Researcher: The target is a bacterial flavin reductase-like domain protein: MTSMTFDPQDQRRIMGKFATGVTVASTRNGDNTWGMTANAVTSLSLDPPLVLLCVKRDGQSHTQFSESGCFVLNILSAKQQAISDRFAFKGPKDFSDLEFTTAETGAPILADSLAWVDCKIVNTVRAGDHDMFIGEILAGDATEEEPLLYFSGGYSQILKNSE

The starting design is a 78-residue minibinder: SFLSEEEIADNHLKDIYDYIANEDDEDDVYDAFRIATRILYRLGRKEEAQAVLDRAIERYGEEDPDLEEDFKRNAGVI

This is the structural model for those sequences.
């Protein structure tokens, strides 16, 4: 058996089988809002209440989160695919034409999201080509909306079973 | 003055088309075609989606013979 370096395309293909929700991670620097579509997130700890957000080090998003020291994870509902696509694209990332509110940090909470957590960044850990931003949850809420799902490189929705 | 999901998508398509017209990075342009195709199919704008897909095939089809199938699967139409 020949040993080989693990191929990044295989990693993406394989990890795409791990179905996830989709977030827009948002922040604010003064009057400037910023968002980034992300699914590399997790609930990390209950005590203290921590989540993590993985951000590639060589992009504008990393600079925005590093400078602001905060983020909201906006867990998207099924009707927010256009918002997901917008914040995944390389174009403008501000919230000036979108409905949002704020809680503790000033980071945008998108209207009609399934759920959200408003976080201050309490630690940053370098890991390969990404940094892990560890956020302490200051506020959050959820709705009964259906989630936007991501599976095998495409969006999906929950299919309810009658029972 | 807040935008609906369809208005967000329309504005995003305009940005994507501008990106395709002005960018030199072929991986980024390829992805822009793929995203635009997905948006148009989701909105039910099949003729426009096929037109964008045909442009992508003309540009990348010799190097990527599976492009049409990949884009359509990404868009959820096959």

Where do they meet?

Modeller: Mainly along the target's stretch from Lys79 to Glu99, a helix and its neighbouring loops. The binder's first helix lies against target Ala82, Ile83, Asp85, Arg86 and Phe89, while its N-terminal loop reaches Asp97, Leu98 and Glu99. From its second helix, Asp28 pairs with target Lys90, and Arg38 with target Asp85. All structures and binding changes here are computed, not measured in a lab.

Researcher: What happens when binder glutamate 5 goes to arginine?

Modeller: Predicted binding is greatly reduced. Glu5, in the first helix, rests against target Lys79, Gln80 and Ala82 and hydrogen-bonds to the Ala82 backbone. The mutant has no reliable pose. Arginine probably cannot accept that bond, and it brings positive charge near Lys79.

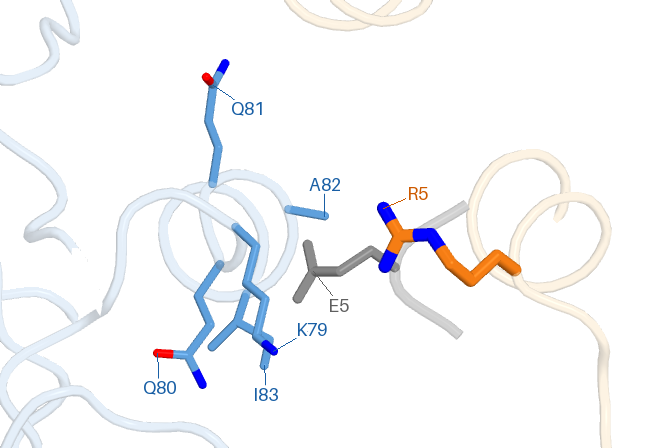
Glutamate 5 to arginine, overlaid on the earlier pose near target Lys79 to Ile83, with the old side chain gray, the new one orange and target residues blue. Only one of the repeated predictions is pictured each time, with dashes for its possible hydrogen bonds; the text goes by what most predictions agree on, which may be fewer bonds.

Researcher: And phenylalanine 2 to threonine?

Modeller: Predicted binding is unchanged. In the binder's N-terminal loop, Phe2 lies against target Leu98 and Glu99, whereas Thr2 hydrogen-bonds to Glu99 through both backbone and side chain. Polar contacts seem to make up for the lost packing. The starting design remains the running best.

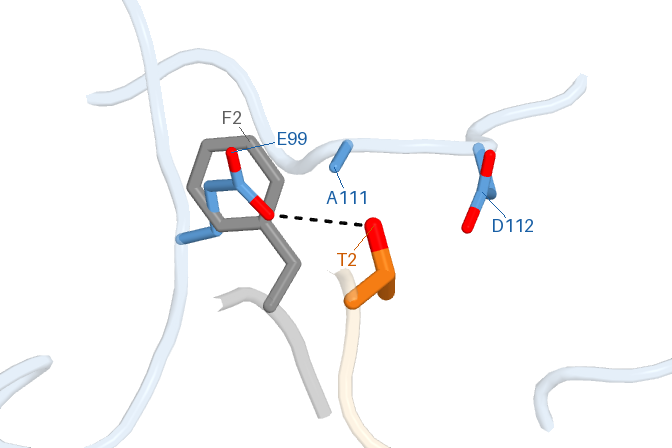
Phenylalanine 2 to threonine, with target Glu99, Ala111 and Asp112.

Researcher: What about phenylalanine 2 to valine?

Modeller: No real change is expected here either. Val2 touches target Asp112 in place of Leu98 and Glu99. Binder Asn11 gains a hydrogen bond to target Asp97, while binder Glu5 leaves target Lys79 and Gln80. The aromatic ring appears dispensable.

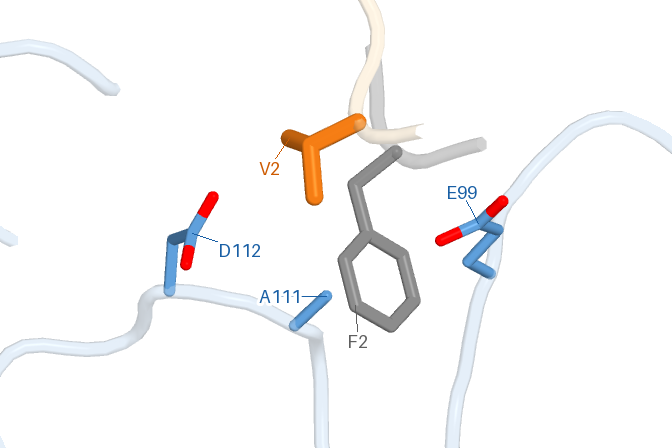
Phenylalanine 2 to valine, with target Glu99, Ala111 and Asp112.

Researcher: How does arginine 38 to serine fare?

Modeller: It is expected to hurt badly. Binder Arg38 forms a salt bridge with target Asp85 and leans on Tyr155, and with serine no dependable complex emerges. A short, neutral side chain cannot make that bridge, which may matter in this version of the binder.

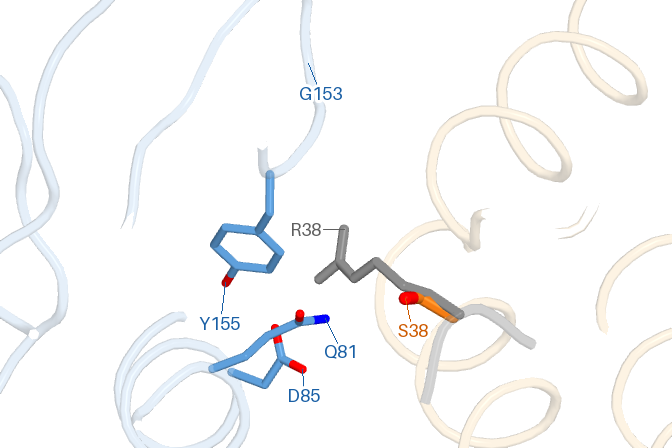
Arginine 38 to serine, with target Gln81, Asp85, Gly153 and Tyr155.

Researcher: Does glutamate 5 to lysine change anything?

Modeller: Predicted binding is sharply reduced. The binder's placement becomes uncertain, so Glu5's contacts with target Lys79, Gln80 and Ala82 have no clear replacement. Lysine and arginine together suggest that positive charge is unwelcome here.

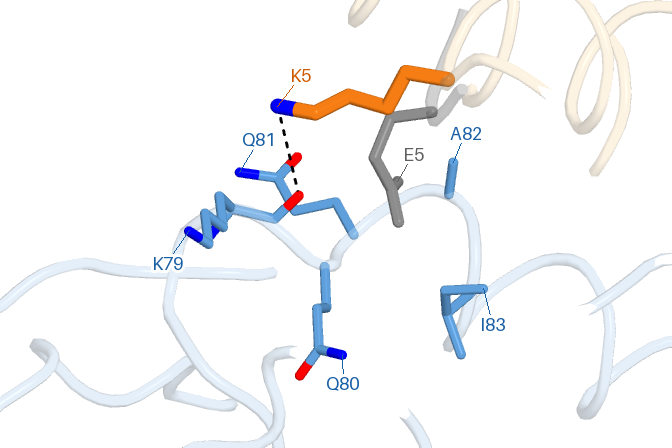
Glutamate 5 to lysine, with target Lys79 to Ile83.

Researcher: What does alanine 9 to tyrosine do?

Modeller: Predicted binding is greatly improved. Ala9, in the binder's first helix, only grazes target Ala82. Tyr9 packs against Ala82 and Asp85 and hydrogen-bonds to Asp85, so it likely fills empty space while giving the carboxylate a partner. Binder Asn11 also bonds to target Asp97, though Phe2 and Glu5 shed some packing. This mutant becomes the running best.

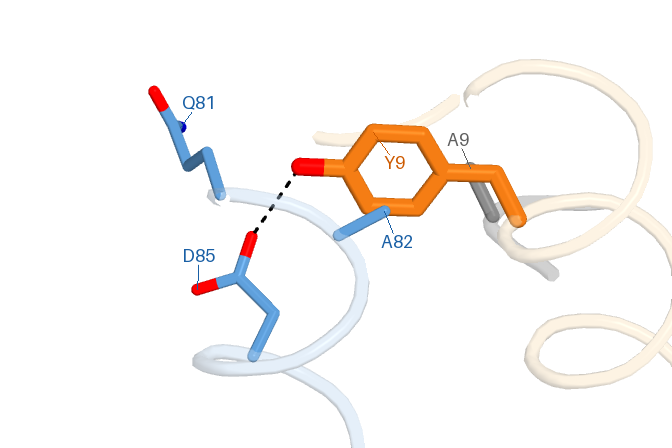
Alanine 9 to tyrosine, with target Gln81, Ala82 and Asp85.

Researcher: With that in place, what about serine 1 to aspartate?

Modeller: The substitution is expected to hurt. Either residue at the binder's tip merely brushes target Glu99, so the contacts do not explain it. Repulsion from the acidic Glu99 and Asp112 is one possibility.

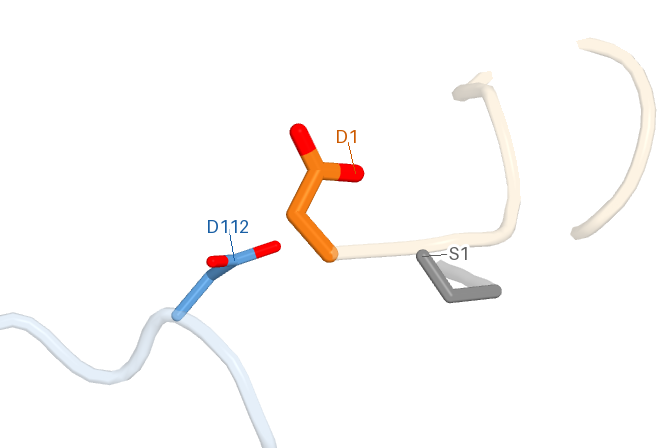
Serine 1 to aspartate, with target Asp112.

Researcher: And arginine 38 to asparagine?

Modeller: Predicted binding is essentially unchanged, although the salt bridge to target Asp85 disappears and Asn38 makes no lasting contact. Perhaps binder Tyr9, which now also engages Asp85, makes the bridge less necessary. Serine and asparagine sit in different backgrounds, however, so that is uncertain. The running best keeps Arg38.

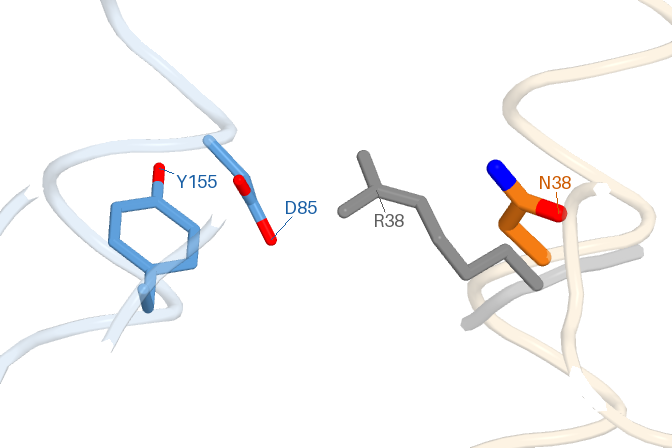
Arginine 38 to asparagine, with target Asp85 and Tyr155.

Researcher: What comes of asparagine 11 to glutamate?

Modeller: Predicted binding is reduced. Asn11, in the binder's first helix, hydrogen-bonds to target Asp97, while Glu11 puts a negative charge beside that same carboxylate. Repulsion probably outweighs the contacts that binder His12 and Arg42 gain.

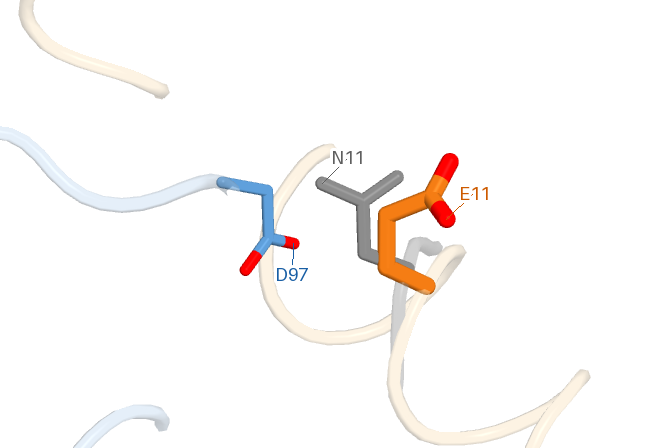
Asparagine 11 to glutamate, with target Asp97.

Researcher: How about tyrosine 19 to methionine?

Modeller: A large reduction in binding is predicted. Tyr19, further along the binder's first helix, lies against the target loop of Phe89, Lys90 and Gly91, but Met19 finds no stable contact. Binder Ile16 and Ala32 also lose target Phe89, and binder Asp28 loses its packing on Lys90. The ring seems to help seat this whole patch.

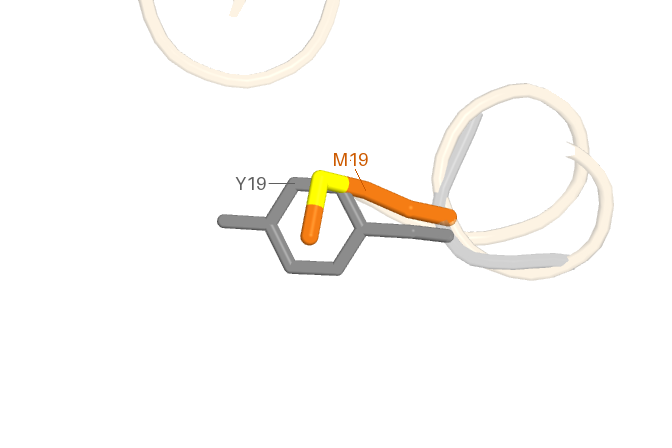
Tyrosine 19 to methionine, with no target residue close enough to draw.

Researcher: What does phenylalanine 2 to threonine do in the binder carrying Tyr9?

Modeller: This time predicted binding is improved. Here Phe2 packs only against target Glu99, whereas Thr2 bonds to Glu99 through its backbone and also hydrogen-bonds to target Asp112. With the ring already off Leu98, there may be less to lose, and a hydroxyl suits these acidic neighbours. The running best now carries Thr2 and Tyr9.

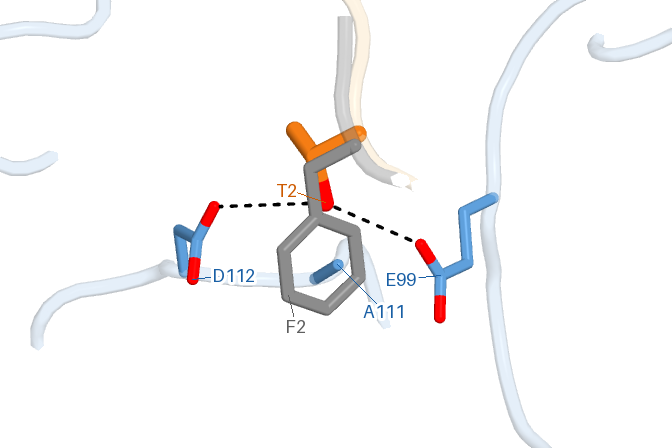
Phenylalanine 2 to threonine, with target Glu99, Ala111 and Asp112.

Researcher: And histidine 12 to leucine?

Modeller: That leaves predicted binding about the same. Leu12 covers target Asp85, Arg86 and Phe89 just as His12 does, though binder Thr2 loses its bond to target Asp112. Filling the space may count more than polarity at this first-helix position. His12 stays.

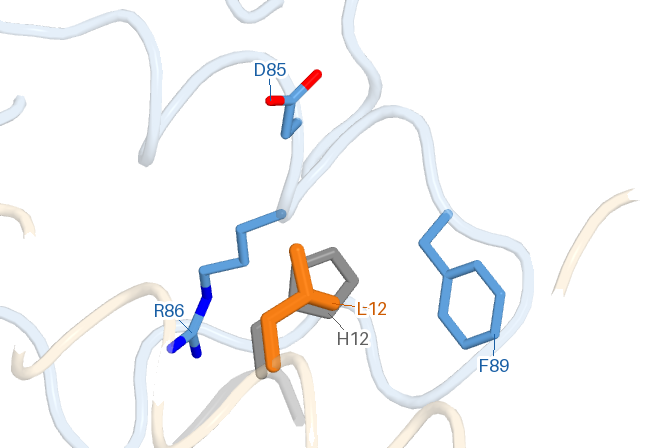
Histidine 12 to leucine, with target Asp85, Arg86 and Phe89.

Researcher: What is the effect of tyrosine 60 to phenylalanine?

Modeller: Predicted binding is unaffected. The position is in the binder's third helix, and neither ring holds a contact with the target, so the hydroxyl has no evident role in the interface. The running best keeps tyrosine.

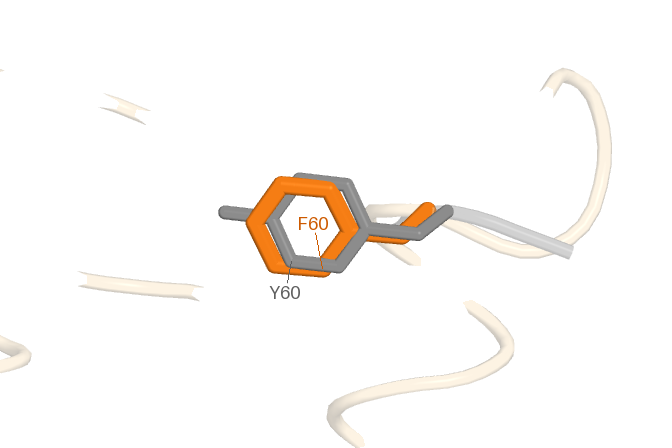
Tyrosine 60 to phenylalanine, with no target residue close enough to draw.

Researcher: What about lysine 46 to aspartate?

Modeller: It is expected neither to help nor to hurt, and is not carried forward. This third-helix position has no regular target partner before or after, which probably explains why reversing its charge matters so little.

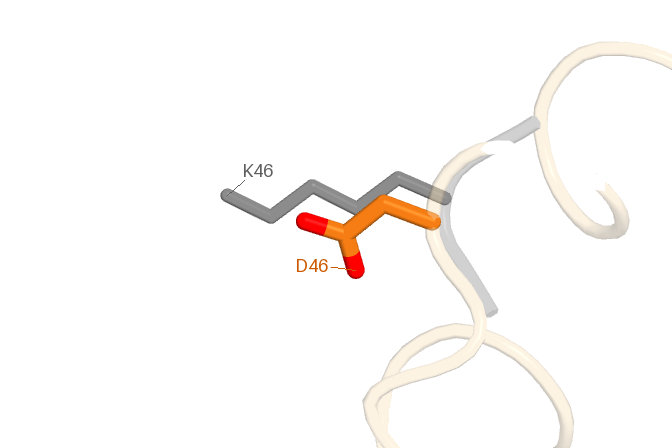
Lysine 46 to aspartate, with no target residue close enough to draw.

Researcher: How does glutamate 5 to tryptophan turn out?

Modeller: Predicted binding is reduced. In the running best, Glu5 only skims target Gln81 and Ala82. Trp5 skims Ala82 alone, and binder Thr2 loses its bond to target Asp112. The bulk buys no packing, and all three replacements remove a carboxylate that may suit this end of the target helix.

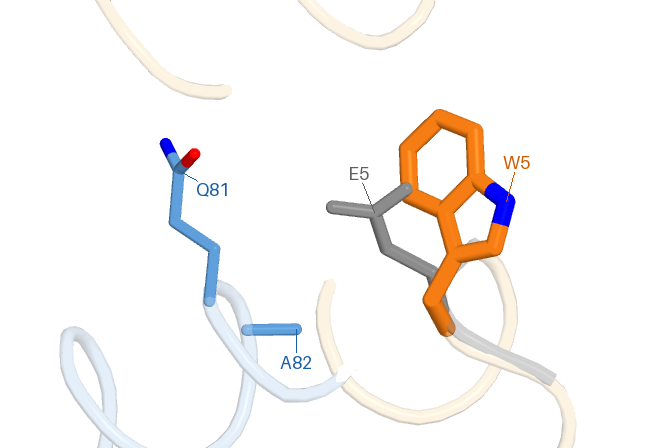
Glutamate 5 to tryptophan, with target Gln81 and Ala82.

Researcher: And tyrosine 19 to tryptophan?

Modeller: This is expected to hurt. Of Tyr19's target partners, Phe89, Lys90 and Gly91, Trp19 keeps only Lys90, and binder His12 comes away from target Asp85. Taken with methionine, this suggests that the shape of tyrosine matters beyond being large or hydrophobic.

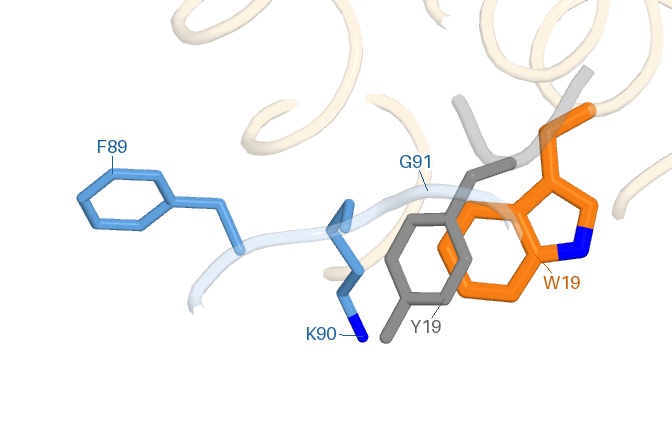
Tyrosine 19 to tryptophan, with target Phe89, Lys90 and Gly91.

Researcher: What happens with isoleucine 16 to methionine?

Modeller: Predicted binding is improved. In the binder's first helix, Ile16 touches target Phe89, while Met16 lies against Lys90. Binder His12 leaves target Asp85 and Phe89, hydrogen-bonds to the Lys90 backbone and meets Pro92. Binder Asp31 also reaches Lys90, and Tyr19 releases Phe89. The flexible, unbranched methionine may let the binder settle differently against this loop. This mutant becomes the running best.

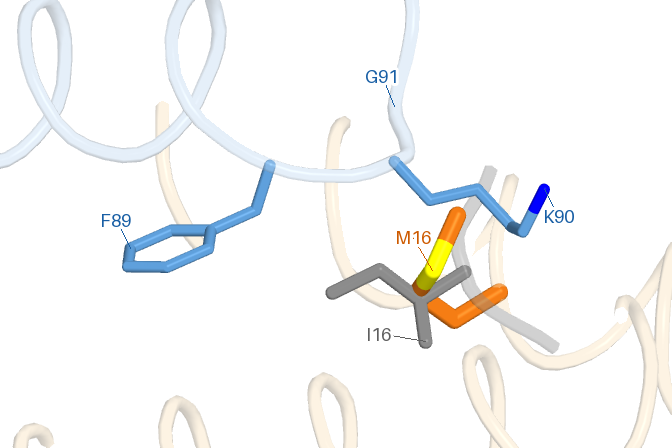
Isoleucine 16 to methionine, with target Phe89, Lys90 and Gly91.

Researcher: Which design is best overall?

Modeller: The one combining Thr2, Tyr9 and Met16. Its predicted binding is greatly improved over the start, and its interface is modelled with confidence: STLSEEEIYDNHLKDMYDYIANEDDEDDVYDAFRIATRILYRLGRKEEAQAVLDRAIERYGEEDPDLEEDFKRNAGVI

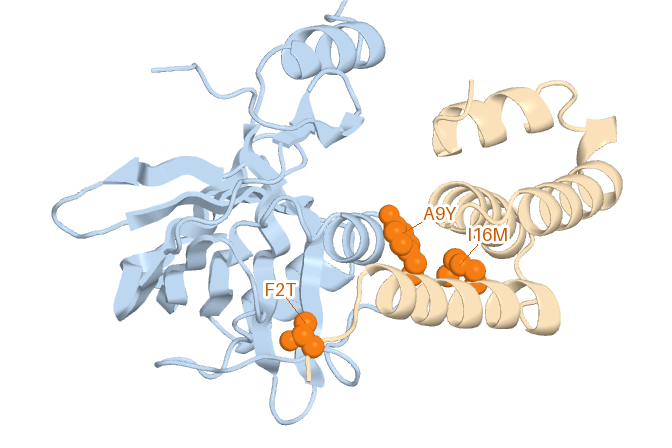
The final complex, with the target pale blue, the binder pale orange and the side chains that differ from the start as orange spheres.

Researcher: So what does this target want from a binder?

Modeller: Along the target helix, the predictions favor binder Glu5 bonding to the backbone of Gln81 and Ala82, and Tyr9 packing on Ala82 and bonding to Asp85. Binder Ile8 supplies hydrophobic contact with target Ala82, Ile83 and Leu98. Binder Arg38 bridges to target Asp85, although asparagine is tolerated in a design with Tyr9.

Around target Lys90, they favor binder Met16 and Tyr19, supported by the acidic Asp28 and Asp31. Histidine or leucine serves at binder position 12, at least before Met16 is added. Near target Asp97, Glu99 and Asp112, neutral hydrogen-bonding side chains such as binder Asn11 and Thr2 suit best.

The predictions argue against negative charge at binder positions 1 and 11, positive charge or tryptophan at 5, methionine or tryptophan at 19, and serine at 38 in the starting design.